# Side-chain changes in a minibinder against a cupredoxin-like protein

The target is a putative cupredoxin-like copper-binding protein from Burkholderiaceae.

Target sequence: MFKSTLAAAGLLLALVTSTALAHGNDETLSVGKPAHAKDATRTVTVTMLDSMRFEPPTIAVKKDETIRFVVKNAGNVRHEMTLGSKQELKEHADMMRAMPDMMDHDANSVTVEPGQTGDLTWRFSHAGVVDFACLQPGHFEAGMKGTVTVK

Starting binder sequence: MEEVELEGEEYVIVYKPDVGNYRLRVARSKRTGKRAVVVYTKDGEVVYKDIRNISFQGLQALRRRLRAEQ

Modelled complex:
Amino acid sequence: MFKSTLAAAGLLLALVTSTALAHGNDETLSVGKPAHAKDATRTVTVTMLDSMRFEPPTIAVKKDETIRFVVKNAGNVRHEMTLGSKQELKEHADMMRAMPDMMDHDANSVTVEPGQTGDLTWRFSHAGVVDFACLQPGHFEAGMKGTVTVK
Amino acid sequence: MEEVELEGEEYVIVYKPDVGNYRLRVARSKRTGKRAVVVYTKDGEVVYKDIRNISFQGLQALRRRLRAEQ
Repeated sequence: MFKSTLAAAGLLLALVTSTALAHGNDETLSVGKPAHAKDATRTVTVTMLDSMRFEPPTIAVKKDETIRFVVKNAGNVRHEMTLGSKQELKEHADMMRAMPDMMDHDANSVTVEPGQTGDLTWRFSHAGVVDFACLQPGHFEAGMKGTVTVK
Repeated sequence: MEEVELEGEEYVIVYKPDVGNYRLRVARSKRTGKRAVVVYTKDGEVVYKDIRNISFQGLQALRRRLRAEQ
């Protein structure tokens, strides 16, 4: 059968329907889910600096909390805040270096021009550590990263 | 510059995100700039190919699937 994918689709269906893994493609989002700012329970300000740092570099949240990040670029170069696992962020950084014109819209990311402010709202549905980083070329490698501790 | 022919069209390989025993080659058409991905086994057999301008999310989903198959 053309598995269809559906195969076991139920597998898919036993598994993928809105499913134990949270939602169809959300395993790709092992770090949580995008959310709307109006659903946030609190706001956290994150400042990005040309010293290749986030302030604060570590943020504590509760499992299932929805946070609105207000992301300020206090520097003179473009920065971004992208949430992911450590491996996902490295892979993403490598792809951006190889294919800089691959400008997909990502719900786990906000890119902020110098002197501007952006926002990113996220629901932290899994306890543990969620990494974040700037994936502008070279910034991740320069150490521009931080963590969210989800308890 | 490493090149590959896919479906009668010339591509330039731009990224090699290997996954375990799978070799991935991401390439761009020399004519259109559209992205393709080809997945090889360690023995060189093609087991997956997509020439339809793969997106970042599509590439990440493919990599996750290949990791799960290891």

All structures and outcomes described here are computed predictions, and none has been confirmed by experiment.

## The binder's third strand and helix

R28→Y, in the binder's third strand, is predicted to bind worse than the starting design, which serves as the initial reference. The change replaces a flexible, positively charged side chain with a neutral aromatic one. Neither design is placed reliably on the target, so the loss cannot be traced to a particular contact. R28 is kept.

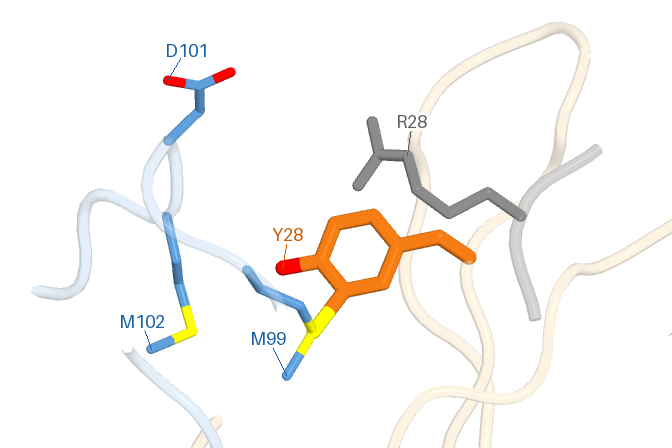
The R28→Y change, with the old side chain in gray, the new one in orange and target residues M99, D101 and M102 in blue. In every panel, a dashed line is a polar contact in that particular model; some don't hold up in repeat predictions, and the text doesn't count them.

R63→N, in the binder's helix, leaves predicted binding about the same. Asparagine is shorter than arginine and uncharged, but the binder's position on the target is uncertain with either residue. The starting design remains the reference.

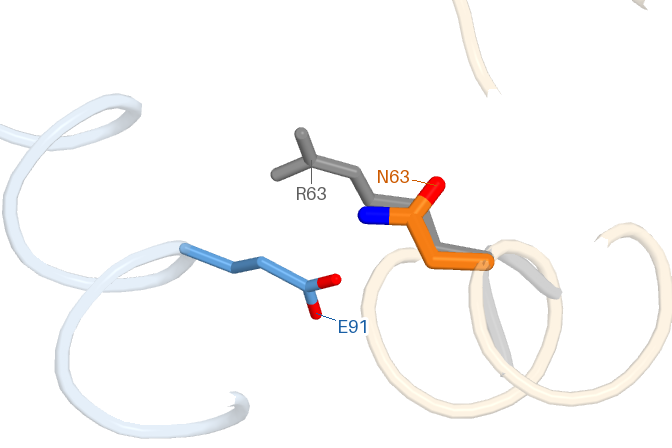
The binder's R63→N change, shown with target residue E91.

The variant S55→T + F56→A + R64→E is also predicted to bind about as well as the reference. It adds a methyl group in the loop just before the helix, removes an aromatic ring at the helix's start and reverses a charge farther along. No dependable binding arrangement emerges, so the result says little about what these positions could contribute to a formed interface. None of the changes is retained.

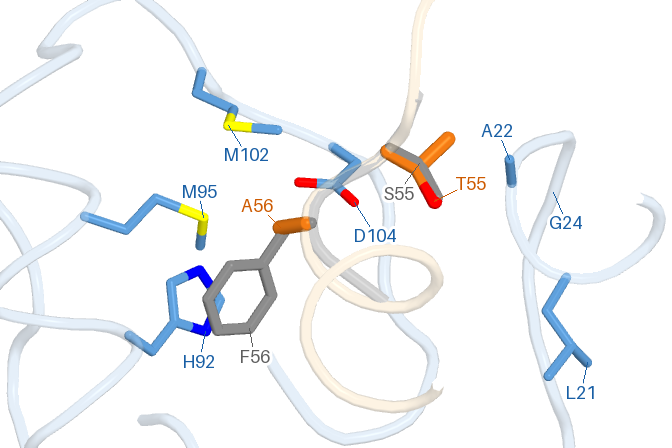
The binder's S55→T and F56→A changes, with target residues L21, A22, G24, H92, M95, M102 and D104.

With F56→L alone, at the start of the helix, the design is predicted to bind better. The phenylalanine had no contacts that could be trusted, whereas the leucine rests against target H92, M95, M102 and D104, and its backbone forms a hydrogen bond with D104. A branched hydrocarbon suits the flexible, nonpolar methionine side chains. It may be easier to accommodate than a ring in this sequence, while offering more surface than alanine, although alanine was only tried alongside other changes. This variant becomes the reference.

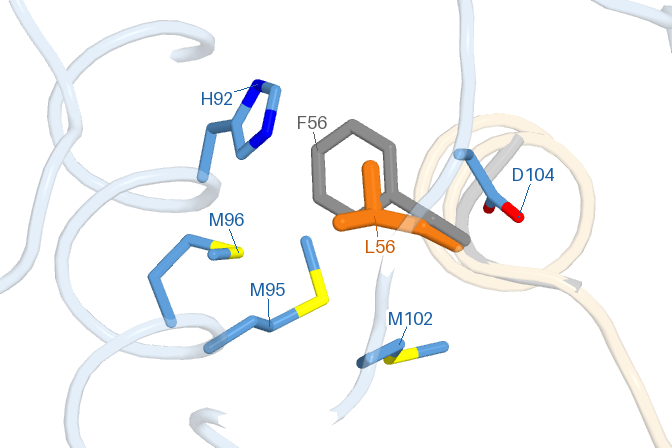
The binder's F56→L change, with target residues H92, M95, M96, M102 and D104.

## The binder's N-terminus and sheet

E2→R reverses a charge near the binder's N-terminus and is predicted to make binding worse. The glutamate has no persistent partner on the target, yet with arginine the whole complex becomes uncertain. A less favorable charge distribution is one possibility, but no direct contact explains the result. E2 stays.

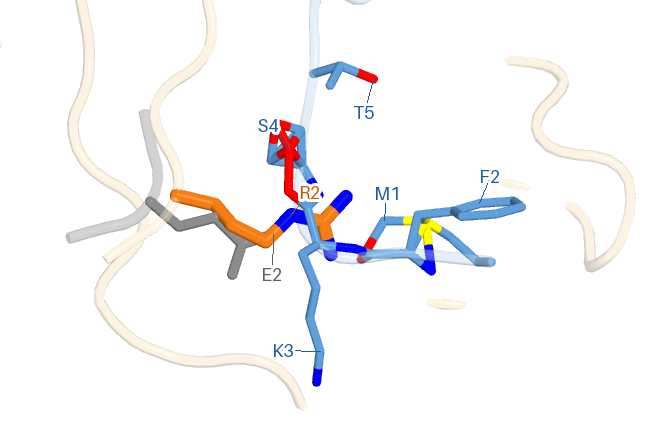
The binder's E2→R change, with target residues M1, F2, K3, S4 and T5.

V4→I, in the first strand, makes no appreciable difference to predicted binding. Both residues are nonpolar, branched and well suited to a strand, and neither engages the target consistently here, although the binder's placement shifts. The reference is unchanged.

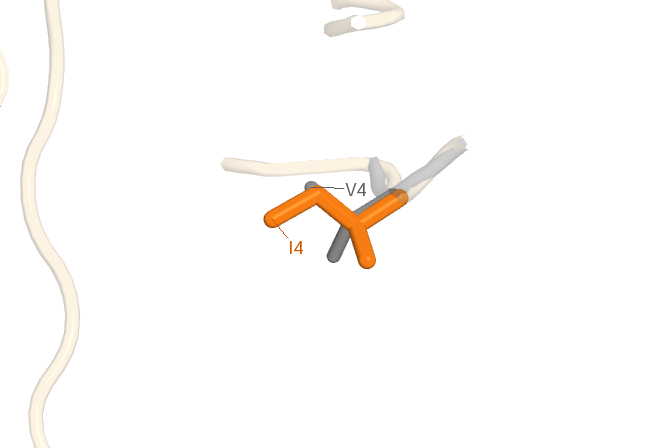
The V4→I change in the binder, with no target residue near enough to be drawn.

R35→F, in the fourth strand, gives a variant that is predicted to bind better. The arginine lies against target M102 only, while the phenylalanine meets both M99 and M102. Aromatic rings associate favorably with methionine, and removing a charge from this nonpolar patch probably helps too. The binder also repositions, so that its L56 reaches target M96 and gives up the backbone hydrogen bond to D104. F35 is carried forward with L56.

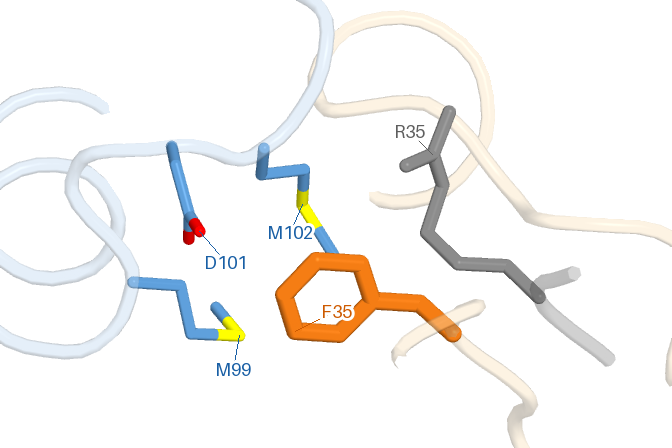
The binder's R35→F change, with target residues M99, D101 and M102.

## The long loop and the adjoining helix

The variant I54→P, altered in the loop leading into the helix, is predicted to bind better. The isoleucine only grazes target M102, whereas the proline sits against target A22. As the binder shifts, its Y48 and D50 also settle against A22, and Y48 forms a hydrogen bond to that residue's backbone. Proline restricts backbone motion, so it may favor a loop shape that fits this stretch of the target. P54 joins the reference.

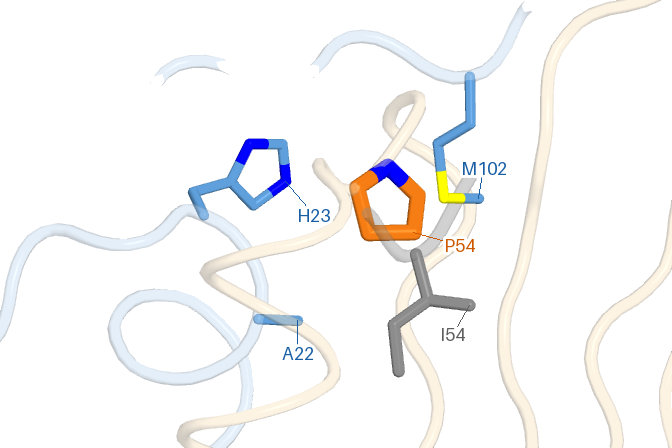
The binder's I54→P change, with target residues A22, H23 and M102.

K49→P + L56→F + Q57→M combines a loop change with two at the start of the helix, and is predicted to bind better. Binder position 49 has no lasting contact before or after. The restored F56 keeps leucine's contacts with target H92, M95, M96 and M102, adds M99 and D106, and leaves D104. Its backbone now bonds to target D106 instead of M103. At binder position 57, glutamine touches only target D106, while methionine extends among E27, T28, L29, P34, A107, N108 and W122 and makes its own backbone hydrogen bond to D106.

In the shifted complex, binder Q60 gains contacts with target L29 and E91, including a hydrogen bond to the latter, while binder Y48 and D50 let go of target A22. Fitting methionine against leucine, proline and tryptophan is a plausible source of the gain, but no variant isolates it. Phenylalanine at position 56, also present in the poorly defined starting complex, evidently fits in these new surroundings. All three changes are carried forward.

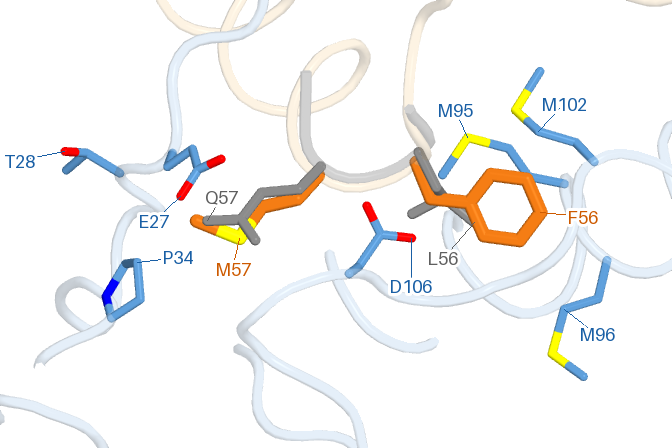
The binder's L56→F and Q57→M changes, with target residues E27, T28, P34, M95, M96, M102 and D106.

Predicted binding is worse for P49→E + P54→I + Q60→H, which replaces both loop prolines and alters the helix. Binder E49 brushes target L11 and A14, and binder I54 leans on target M102, which the proline only skims in the reference. At binder position 60, glutamine forms hydrogen bonds to target E91 and the backbone of E88. Histidine stays against these residues but bonds to target H92 instead. Elsewhere, binder R52 gains target H23, while binder M57 loses target P34 and W122. The lost glutamine bonds, the looser seating of M57 or a more flexible loop could each contribute. The variant is set aside.

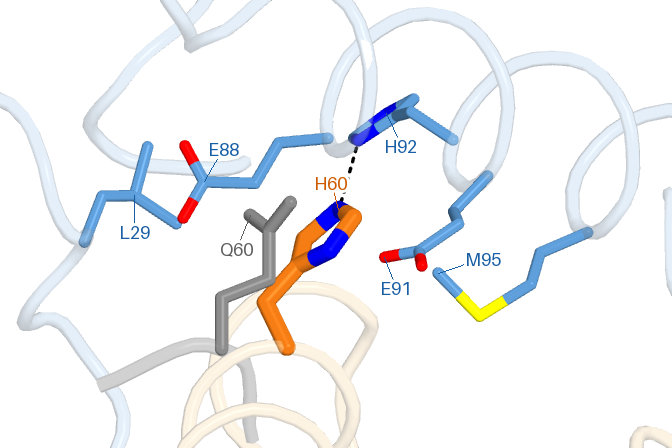
The binder's Q60→H change, with target residues L29, E88, E91, H92 and M95.

D50→N removes a negative charge from the loop and has essentially no effect on predicted binding. The aspartate has no regular target partner, and the similarly sized asparagine makes only glancing contact with target S18. The binder moves, and its S55 gains a hydrogen bond to the backbone of target H23, without a net benefit. D50 is retained.

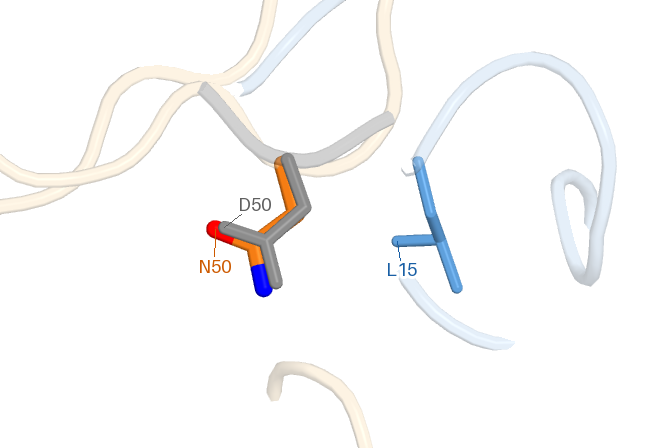
The binder's D50→N change, shown with target residue L15.

P49→K + D50→W + G58→R, spanning the loop and the first helical turn, is predicted to bind about as well as the reference. Neither loop position holds on to the target before or after. Unlike the glycine it replaces, binder R58 reaches target D26 and E27 and forms a salt bridge with E27, while binder P54 settles against target M102 as the complex shifts. Arginine complements this acidic patch, but the cost of desolvating and accommodating it may cancel the gain, as may the accompanying changes. None is adopted.

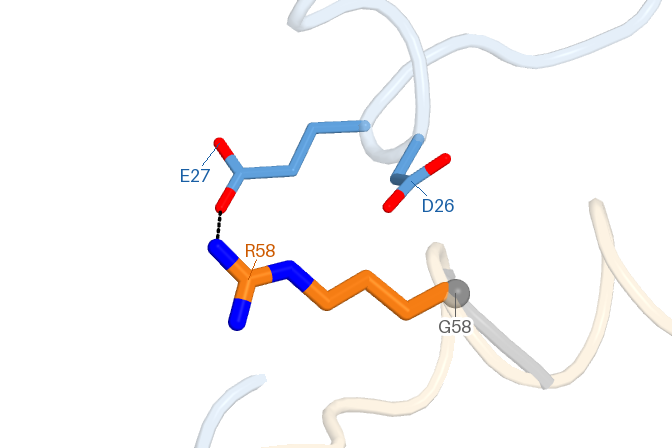
The binder's G58→R change, with target residues D26 and E27.

Y48→H puts a smaller, more polar ring in the loop, and predicted binding stays level. The tyrosine no longer holds target A22 in this reference, and histidine finds no stable partner either, despite a shift in the binder's placement. The reference keeps Y48.

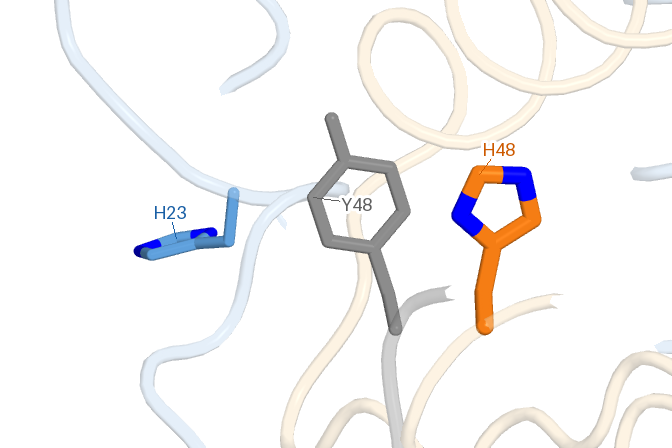
The binder's Y48→H change, shown with target residue H23.

## The sheet and the loop–helix junction

V4→I + V37→A, in the first and fourth strands, is predicted to bind better. Binder I4 makes marginal contact with target S4, where valine made no consistent contact, and position 37 has no steady partner in either form. These contacts do little to explain the gain. V4→I alone was neutral in an earlier reference, which might point to V37→A or to altered packing within the binder, but the different backgrounds prevent crediting either change. Both enter the reference.

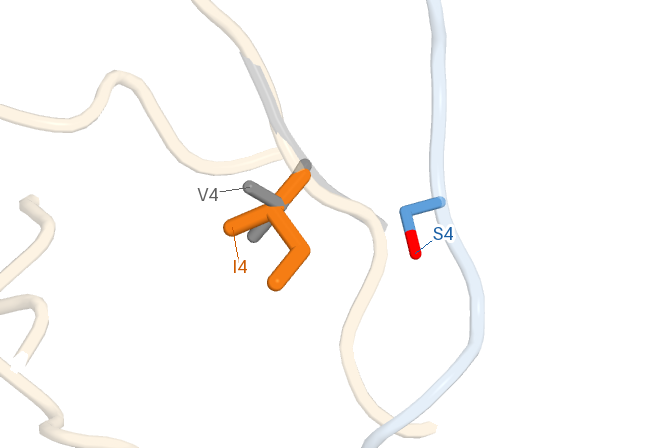
The binder's V4→I change, shown with target residue S4.

G58→A adds a methyl group in the first turn of the helix, and the variant is predicted to bind far worse. In this reference the glycine lightly touches target A22, H23 and E27, and alanine keeps none of those contacts. The binder moves, losing the backbone hydrogen bond from its S55 to target A22, along with the packing of its Y48 on target L21 and its F35 on target M102. New contacts from binder P54 to target M99 and from binder F56 to target E88 and E91 do not compensate.

Alanine usually stabilizes a helix, but here the absence of a side chain may let the target's L21–E27 stretch approach closely. Arginine was tolerated at this position in an earlier combination, perhaps because its salt bridge offered a compensation that alanine cannot. G58 is kept.

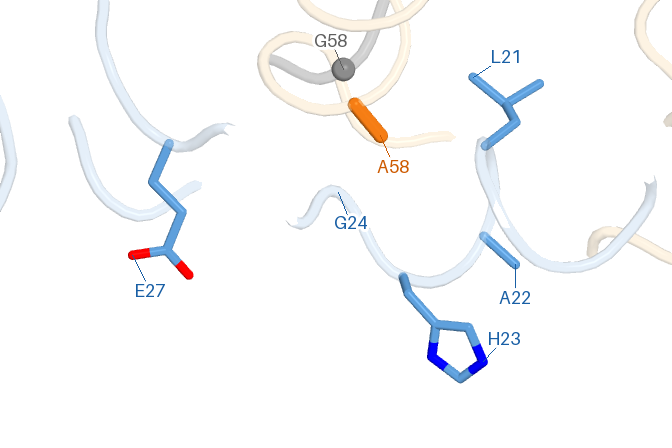
The binder's G58→A change, with target residues L21, A22, H23, G24 and E27.

D50→W + P54→F places two large aromatic residues in the loop and is predicted to bind far worse. In the reference, binder D50 has no sustained contact and binder P54 lies against target A22, whereas the variant cannot be positioned reliably at all. D50→W appeared earlier in a neutral combination, so suspicion falls on losing the proline's backbone constraint or adding bulk in its place. This agrees with the other results at position 54, although the two changes are not separated here. Neither is retained.

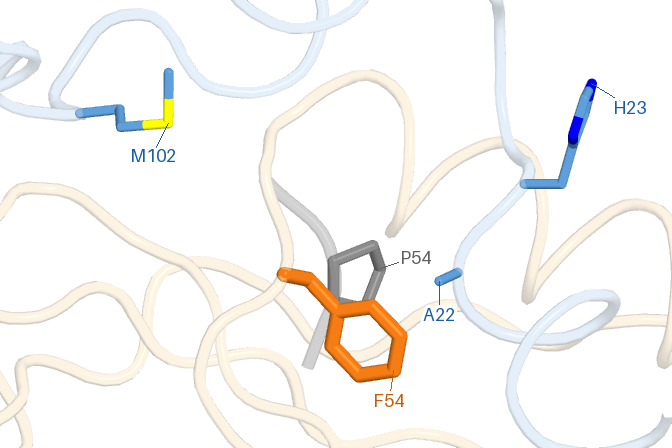
The binder's P54→F change, with target residues A22, H23 and M102.

## The interface as a whole

The best design carries V4→I + R35→F + V37→A + K49→P + I54→P + Q57→M, with position 56 back at its original phenylalanine. It is predicted to bind far better than the starting design, and its interface is modelled with confidence.

Best binder sequence: MEEIELEGEEYVIVYKPDVGNYRLRVARSKRTGKFAAVVYTKDGEVVYPDIRNPSFMGLQALRRRLRAEQ

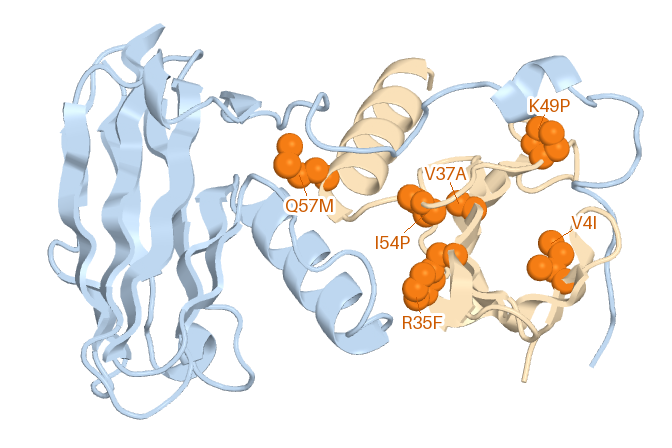
The whole complex, with the target in pale blue, the binder in pale orange and the side chains that differ from the start as orange spheres.

The predictions favor a binder that covers the target's methionines M95, M96, M99 and M102 with nonpolar and aromatic side chains. Binder F56 and L59 supply these from the helix, and F35, V14, Y15 and V26 from the sheet. Phenylalanine is preferred to arginine at position 35, while position 56 takes leucine or phenylalanine depending on its surroundings. A long, flexible, nonpolar residue at binder position 57 suits the neighboring site formed by target L29, P34 and W122, and the backbone of binder residues 56 and 57 bonds to target D106.

Around this core, the modelled interface uses polar and charged partners. Binder Q60 forms hydrogen bonds with target E91 and the backbone of E88. Salt bridges join binder R63 and R67 to target E91, binder R64 to target E88, binder R28 to target D101 and binder E10 to target K3, although none of these bridges was tested in the formed interface.

Near target A22, the predictions favor a compact junction, with proline at binder position 54, a backbone hydrogen bond from S55 and glycine at 58. They argue against alanine at 58, against the combinations that replace P54 or Q60 and, in the early designs, against tyrosine at 28 or arginine at 2.